Designing a nanobody against a cupin domain

The target was a cupin type-2 domain-containing protein from Desulfovibrio subterraneus, possibly a single domain of a longer chain. Its site consisted mostly of loops, with a few residues from neighboring strands.

Target sequence: MLNNPFLNSHIALADADICCSEVSWNPHPAFTGVALRHMVTSGHTQGRFSIHLVRVDPGCVLETHNHPDNWEFHSVVSGSARCELDGRITEYAAGVCGVMPQGVAHKVVAGDDGVFILATFVPALL

Starting nanobody: DVQLVESGGGLVQPGGSLRLSCAASGRTFSGYWMGWFRQAPGKAREFVVAISSNGVTFDAVSLEGRFTISRDNAKNTVYLQINSLRPEDTAVYYCASLTWSFGPDGKFYLKPYYWGQGTLVTVSS

Modelled complex:
């Protein structure tokens, strides 16, 4: 497992904390090795945005998809991947970011060590 | 927005075959899962078959493999081949674009997002 500070830290809200280790993983039923934690959701932001920790296991693929109602921002936390965004390929490594415009297809192919991505959605996905 | 237009419905005899088409227009087609649903008179709309954005197919187990979905992303078209037609297959067939979303429990589900107008298939002697 790569160094990922979002696994066991916390998220500070105005009057409470979210304990990251208590947030459940939600596996993707069709994309093997893909799971999300819903870190910040609609209830926390009055629907304005949501933030999810995305895990793609070594050699696994978050296959081509889009978000018809949301813009998405990727912040790569650790690991490596290739991101295809409407035909353009970006090499993901810690600190690389990607902007996924609303409705635009994208795909993430994890490298040999997998990848963790902090994904922000506007408006909230969940 | 994506607009979906089905065609190819009609009257066929039991045991026959029919190919339905679904033309998509608007934004990118390649990021959507696509599916076919059907609605018999007086019944709820039911899932028939889906195809992933990269060509992997899923069908309803009860349909015994008689329904085959395919897609041509270059033509923005999805097809449904229906073989060995039975009177119980009589329904309005709907094409839908599908995207992964989340339910209140935080789990993934495949959500119909855009629907076509439907095309009628009648299986009768």
């Amino acid at each position: 497992m790569l160094n990922n500070p979002f696994l066991n830290s916390h998220i500070a809200l105005a009057d409470a904390d979210i304990c990251c280790s208590e947030v459940s993983w939600n596996p993707h039923p069709a994309f093997t090795g893909v799971a999300l934690r819903h870190m910040v959701t609609s209830g926390h932001t009055q629907g304005r945005f949501s933030i999810h920790l995305v895990r793609v296991d070594p050699g696994c693929v978050l296959e081509t998809h889009n978000h018809p109602d949301n813009w998405e921002f990727h912040s790569v936390v650790s690991g490596s991947a290739r991101c295809e965004l409407d035909g353009r390929i970006t090499e993901y490594a810690a600190g690389v970011c990607g902007v996924m415009p609303q409705g635009v297809a994208h795909k993430v192919v994890a490298g040999d060590d997998g990848v963790f991505i902090l994904a922000t959605f506007v408006p909230a996905l969940l | 927005d994506v607009q979906l237009v089905e065609s190819g419905g009609g009257l066929v005899q039991p045991g026959g075959s029919l190919r339905l088409s679904c033309a998509a227009s608007g934004r990118t087609f390649s990021g959507y899962w696509m599916g076919w649903f059907r609605q018999a008179p007086g019944k709820a709309r039911e899932f028939v078959v889906a195809i992933s954005s990269n060509g992997v197919t899923f069908d309803a187990v009860s349909l015994e493999g008689r329904f085959t979905i395919s897609r041509d992303n270059a033509k923005n078209t999805v097809y449904l081949q229906i073989n060995s037609l039975r009177p119980e297959d009589t329904a309005v067939y709907y094409c839908a674009s599908l995207t992964w979303s989340f339910g209140p429990d935080g789990k993934f589900y495949l959500k119909p997002y855009y629907w076509g107008q439907g095309t009628l298939v009648t299986v009768s002697s």

Numbering runs sequentially along each chain, without an antibody scheme. All structures were computer models, and the binding outcomes were predicted from them, not measured.

At the start, the binder's CDR1 and CDR2 lay along the target loop from Glu63 to Pro68, with Trp33 reaching across to target Ala30 and Phe31. CDR3 covered target Pro27 to Ala30 and extended to Leu125 and Leu126 on one side and Asp69 on the other. Each variant was made from, and compared with, the best design so far, called the incumbent.

F102L, in CDR3, ranked about level with the starting design. Phe102 had rested against target Leu36, His38, Leu125 and Leu126, and the smaller leucine kept all of these except Leu36. This largely greasy patch seemed to accept either hydrophobic side chain. The change was not kept.

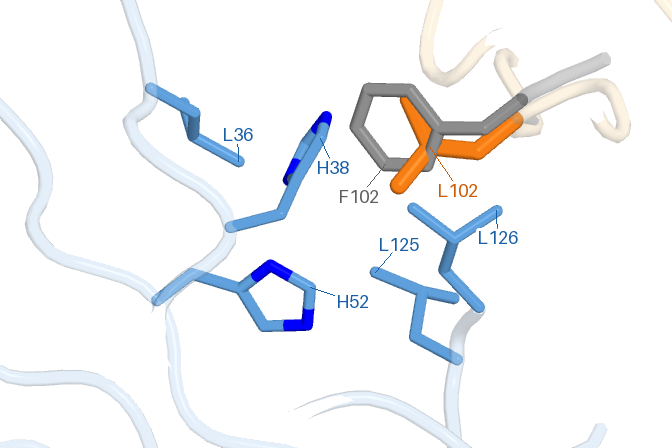
F102L near target Leu36, His38, Leu125 and Leu126, with the old side chain gray, the new one orange and target residues blue. Dashes in these pictures mark polar contacts in a single prediction; only those that persist from model to model count as bonds in the text.

With Y113R, also in CDR3, computed binding held steady. Tyr113 had packed against target Pro68 and Asp69 and hydrogen-bonded to the aspartate. Arginine still lay on Pro68 and formed a salt bridge with Asp69, apparently an even trade. Tyrosine stayed.

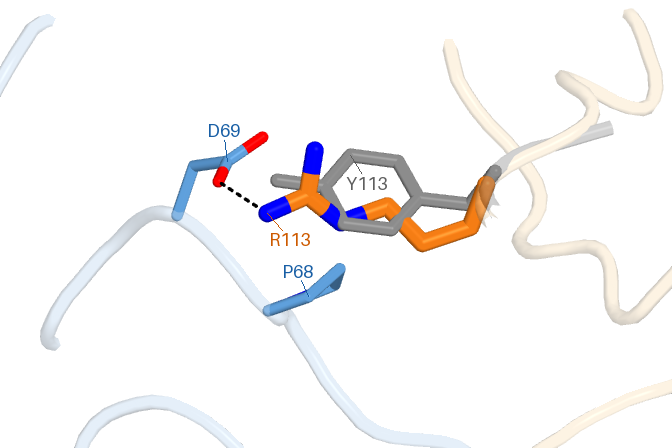
Y113R beside target Pro68 and Asp69.

R27H+G31D+W100H+F108W ranked lower. In CDR1, position 27 had no stable contact either way, while Asp31 gave up a backbone-to-backbone hydrogen bond with target Asn66 and met Ala105. In CDR3, Trp100 had covered target His28, Pro29 and Ala30, but histidine reached only His28. Trp108 added hydrogen bonds to the backbone of target Asn26 and Pro27, and binder Tyr32 lost its packing on Pro68. Reduced packing was a plausible cost, though no single change could be blamed.

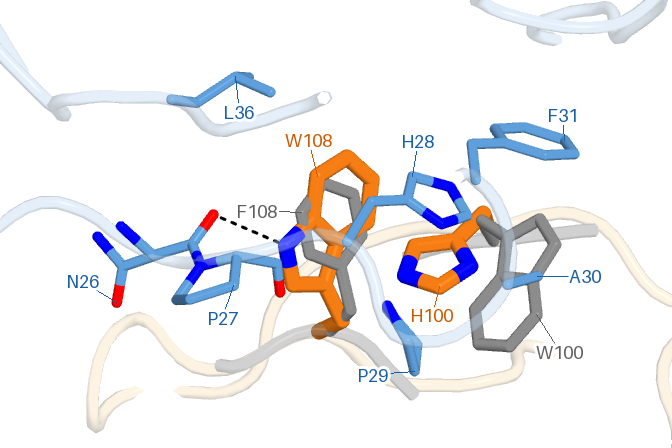
F108W and W100H along the target stretch from Asn26 to Phe31.

Y109N left the ranking essentially unchanged. Neither side chain at this CDR3 position made steady contact with the target, which probably explained the indifference. The starting design remained the incumbent.

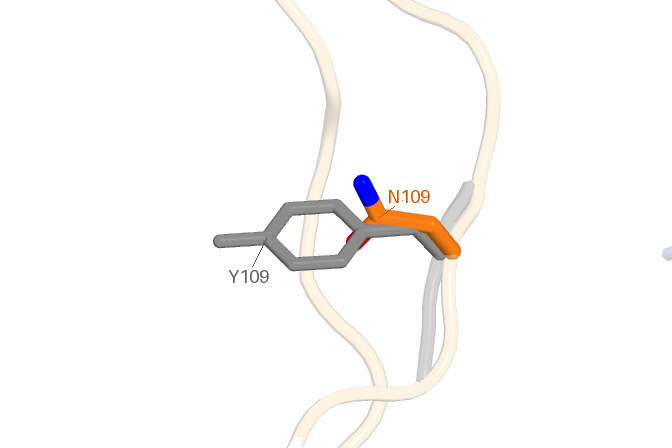
Y109N, with no target residue close enough to be drawn.

V56R, in CDR2, sent computed binding up. Valine had made no lasting contact, whereas the long, positively charged arginine formed a salt bridge with target Glu63 and a hydrogen bond to the backbone of Ala30. An idle position now touched both target loops, and this variant became the incumbent.

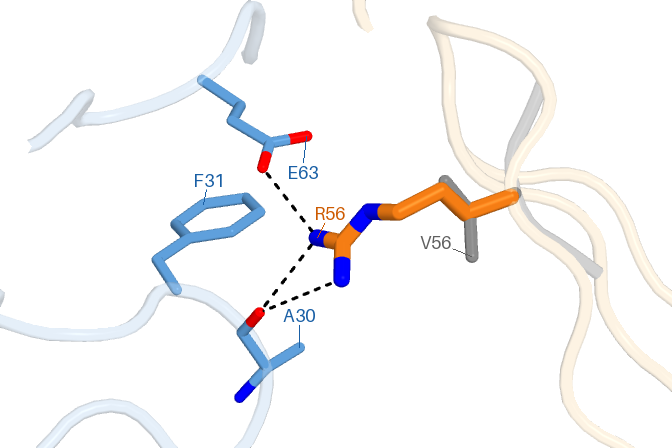
V56R near target Ala30, Phe31 and Glu63.

F58Q+D105W+G106A+F108Y ranked far lower. In the incumbent, Phe58 of CDR2 grazed target Ala30 and Asp105 of CDR3 grazed Asn26. The backbone of Gly106 hydrogen-bonded to target His38, and Phe108 packed on Pro27, His28, Pro29 and Leu36. The variant could not be placed on the target with confidence, so there were no new contacts to interpret. Glycine permits backbone shapes that alanine disfavors, but its role here was not tested separately.

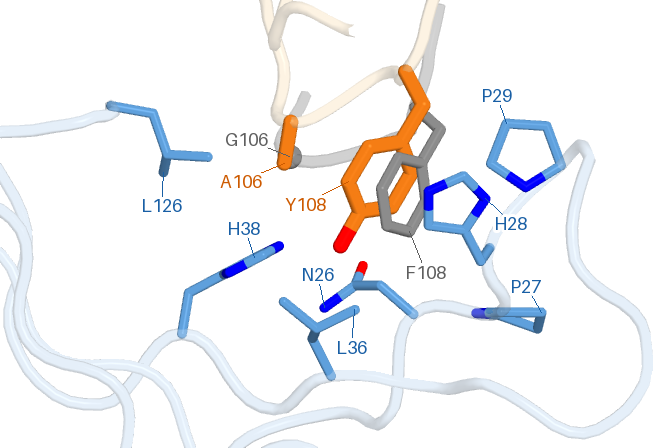
F108Y and G106A near target Asn26 to Pro29, Leu36 and His38.

F108W by itself made no appreciable difference to computed binding. Like phenylalanine, tryptophan covered target His28, Pro29 and Leu36. It also packed on Asn26 and hydrogen-bonded to the backbone of Asn26 and Pro27, but packing on Pro27 disappeared, as did binder Thr99's hydrogen bond to the Asn66 backbone. Gains and losses may have canceled, and the incumbent stood.

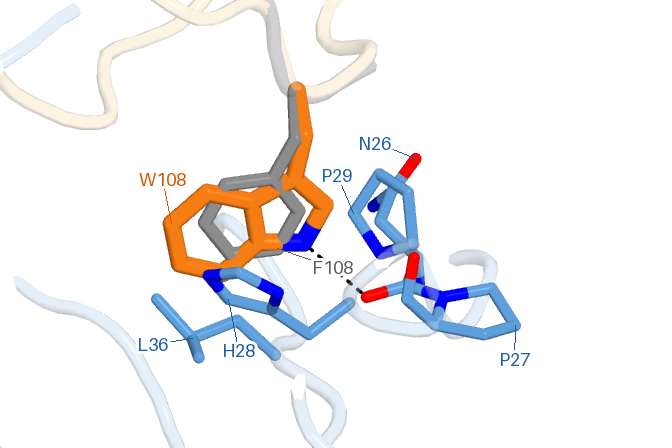
F108W against target Asn26 to Pro29 and Leu36.

F102L, now on the Arg56 background, again ranked alongside the incumbent. As before, leucine gave up target Leu36 and retained His38, Leu125 and Leu126, suggesting that the aromatic ring was dispensable. It was not adopted.

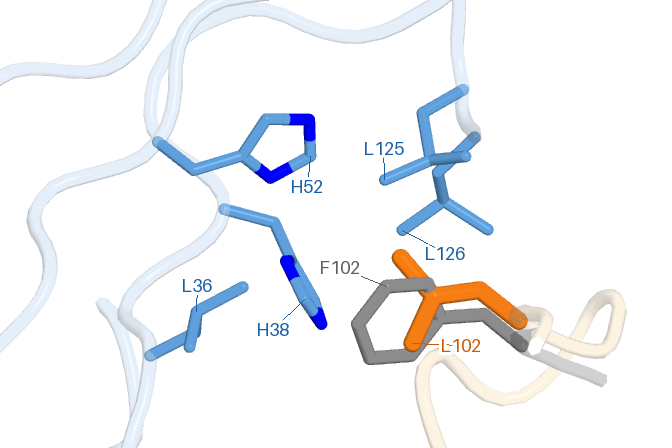
F102L near target Leu36, His38, Leu125 and Leu126.

S53T, in CDR2, ranked higher. In the incumbent, Ser53 hydrogen-bonded to the backbone of target Thr64. Threonine preserved that bond and also packed against Thr64, so its extra methyl group probably improved the fit without sacrificing the hydroxyl. Thr53 joined Arg56 in the new incumbent.

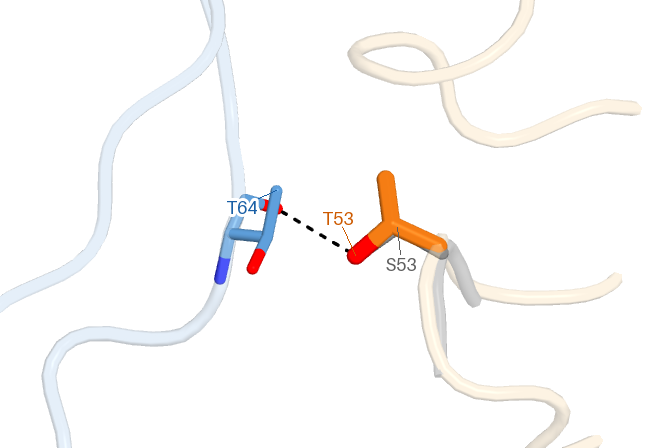
S53T beside target Thr64.

Computed binding fell steeply with W33M+N54H+F58I+Y113T. Met33 lost the tryptophan's packing on target Ala30 and Phe31, and His54 merely rested against Glu63, to which asparagine had hydrogen-bonded. Ile58 lost a light touch on Ala30. Thr113 only brushed Pro68 and no longer engaged Asp69. Binder Gly31 gained a backbone hydrogen bond to target Asn66, but the scattered losses presumably outweighed it, in shares that could not be separated.

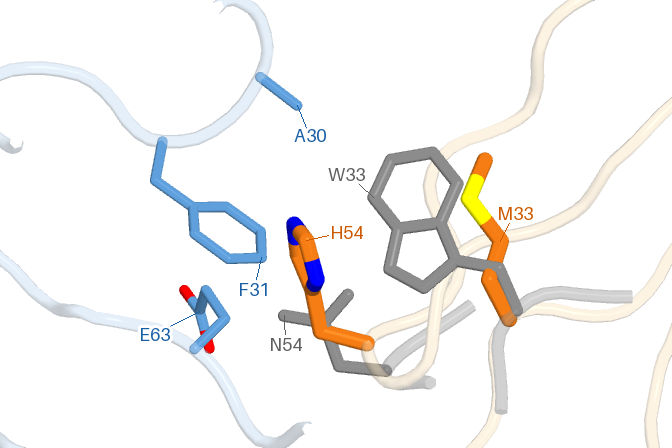
N54H and W33M near target Ala30, Phe31 and Glu63.

F58I+F102Q+D105L+Y113I ranked below the incumbent. Ile58 again missed target Ala30, and Leu105 skimmed Asn26 as aspartate had. The polar Gln102 kept Leu125 and Leu126 but lost Leu36 and His38, while Ile113 kept Pro68 but had no hydrogen-bonding group for Asp69. Elsewhere, binder Gly31 gained a backbone bond to target Asn66 and Trp33 slipped off Phe31. Any of the losses might have contributed.

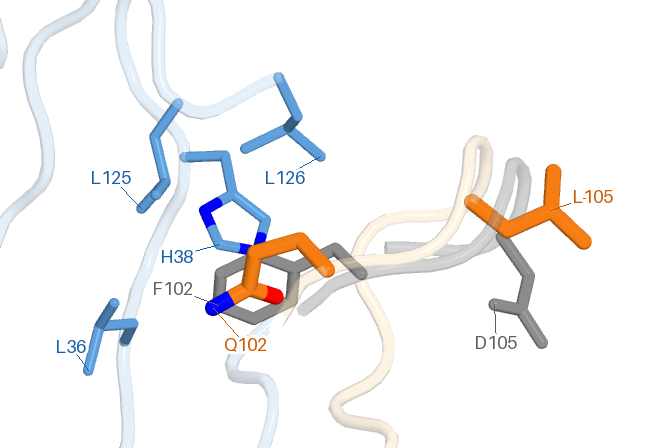
F102Q and D105L, with target Leu36, His38, Leu125 and Leu126.

With S30K+T99S+F102L+F108W, computed binding went up. Ser30 of CDR1 had barely reached target Thr64 and Ala105, whereas Lys30 formed a salt bridge with Asp86 and a backbone hydrogen bond to Asn66. Thr99 of CDR3 had by then only lightly touched Asn66 and Pro68, but serine hydrogen-bonded to the side chain and backbone of Asn66 and packed on Pro68. Leu102 held only Leu125 and Leu126, and Trp108 hydrogen-bonded to Asn26 and the Pro27 backbone while covering His28, Pro29 and Leu36.

Binder Gly106 also switched its backbone bond from target His38 to Asn26, and binder Lys111 gained a salt bridge with Asp69. F102L and F108W had each been neutral alone, which hinted at the other changes or at cooperation within the set, without isolating a cause. All four were carried forward.

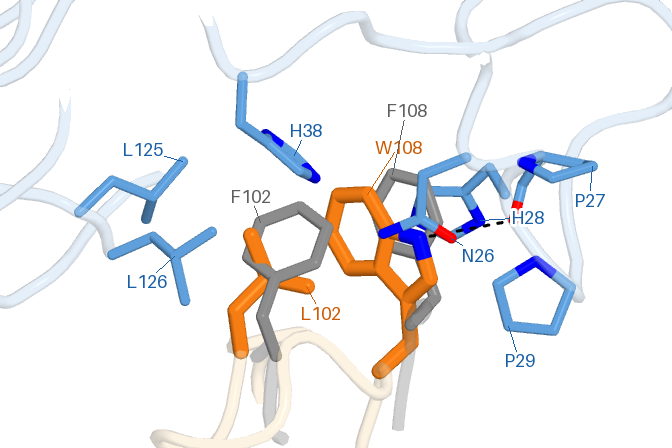
F108W and F102L near target Asn26 to Pro29, His38, Leu125 and Leu126.

R56K ranked roughly even with this incumbent. Lysine made no steady contact, losing both the salt bridge to target Glu63 and the hydrogen bond to the Ala30 backbone. The contacts did not explain this tie, and it cautioned against treating those bonds as essential or as the whole reason for the earlier gain. Arg56 was retained.

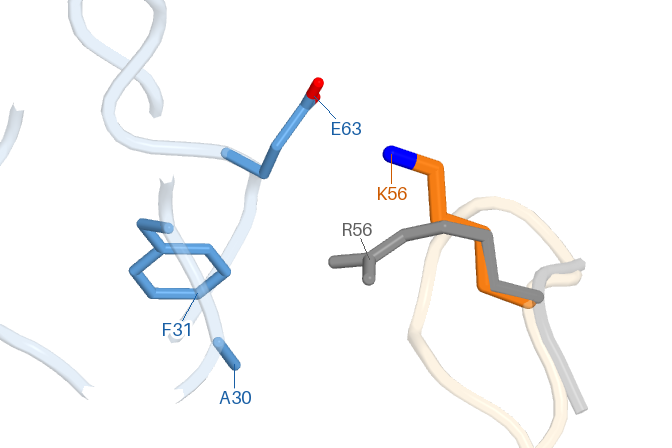
R56K near target Ala30, Phe31 and Glu63.

Y113D brought computed binding down. Aspartate still touched target Pro68, but it replaced tyrosine's hydrogen bond to Asp69 with a nearby negative charge. Repulsion was a likely cause, consistent with the earlier tolerance of arginine. Binder Lys30 also lost its salt bridge and Ser99 its bonds to target Asn66, although Gly31 gained a backbone bond there. The variant was dropped.

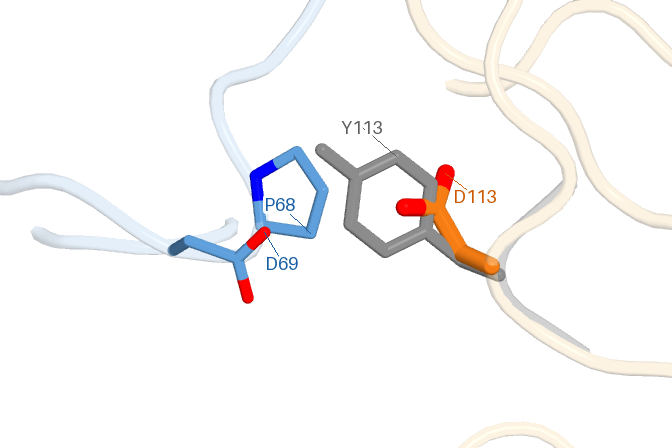
Y113D beside target Pro68 and Asp69.

W33R ranked lower than the incumbent. The broad tryptophan ring had lain on target Ala30 and Phe31, while arginine scarcely touched Ala30, and binder Arg56 lost its bond to the Ala30 backbone. This nonpolar surface appeared to suit a ring better than a flexible, charged chain. Methionine had also failed to cover it.

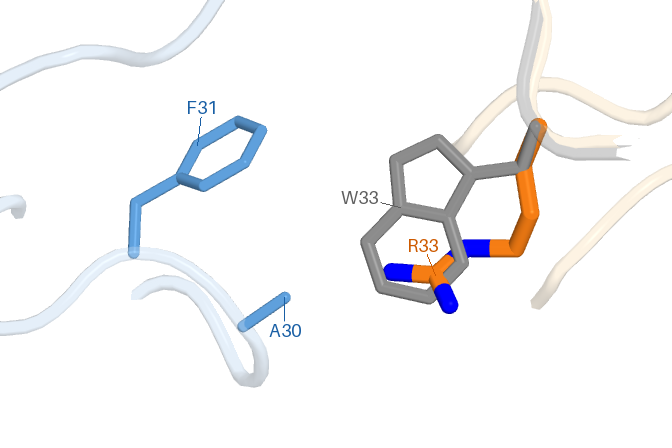
W33R near target Ala30 and Phe31.

The best design overall carried S30K+S53T+V56R+T99S+F102L+F108W. It ranked far higher than the start, and its interface was predicted with confidence.

Final nanobody: DVQLVESGGGLVQPGGSLRLSCAASGRTFKGYWMGWFRQAPGKAREFVVAISTNGRTFDAVSLEGRFTISRDNAKNTVYLQINSLRPEDTAVYYCASLSWSLGPDGKWYLKPYYWGQGTLVTVSS

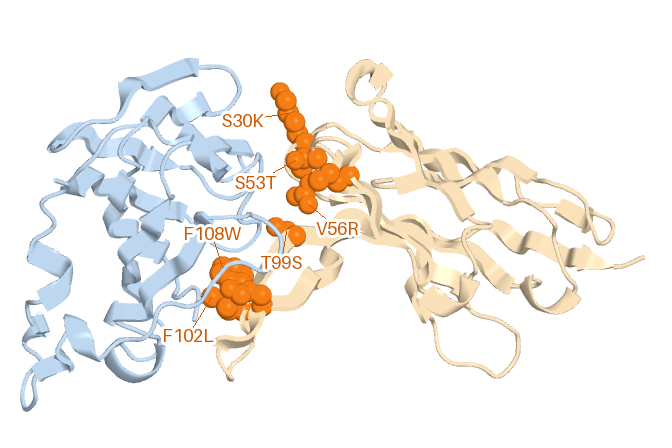
The final complex, with the target pale blue, the binder pale orange and side chains that differ from the start as orange spheres.

The predictions favored a binder that covered this target's nonpolar patches with large side chains: Trp33 on target Ala30 and Phe31, Trp100 on His28 to Ala30, phenylalanine or tryptophan at 108 on His28, Pro29 and Leu36, and phenylalanine or leucine at 102 on Leu125 and Leu126. Along the other target loop, they favored threonine at binder 53 against Thr64, a long basic side chain at 56, and tyrosine or arginine at 113 beside Asp69. The best model also paired binder Asn54 with target Glu63, Gly31 and Ser99 with Asn66, Lys30 with Asp86 and Lys111 with Asp69, though none of these was tested alone. The clearest things to avoid were an acidic side chain facing target Asp69 and an arginine in place of binder Trp33, with weaker evidence, from combined changes only, against shrinking Trp100, making position 102 polar or disturbing the CDR3 segment around Gly106.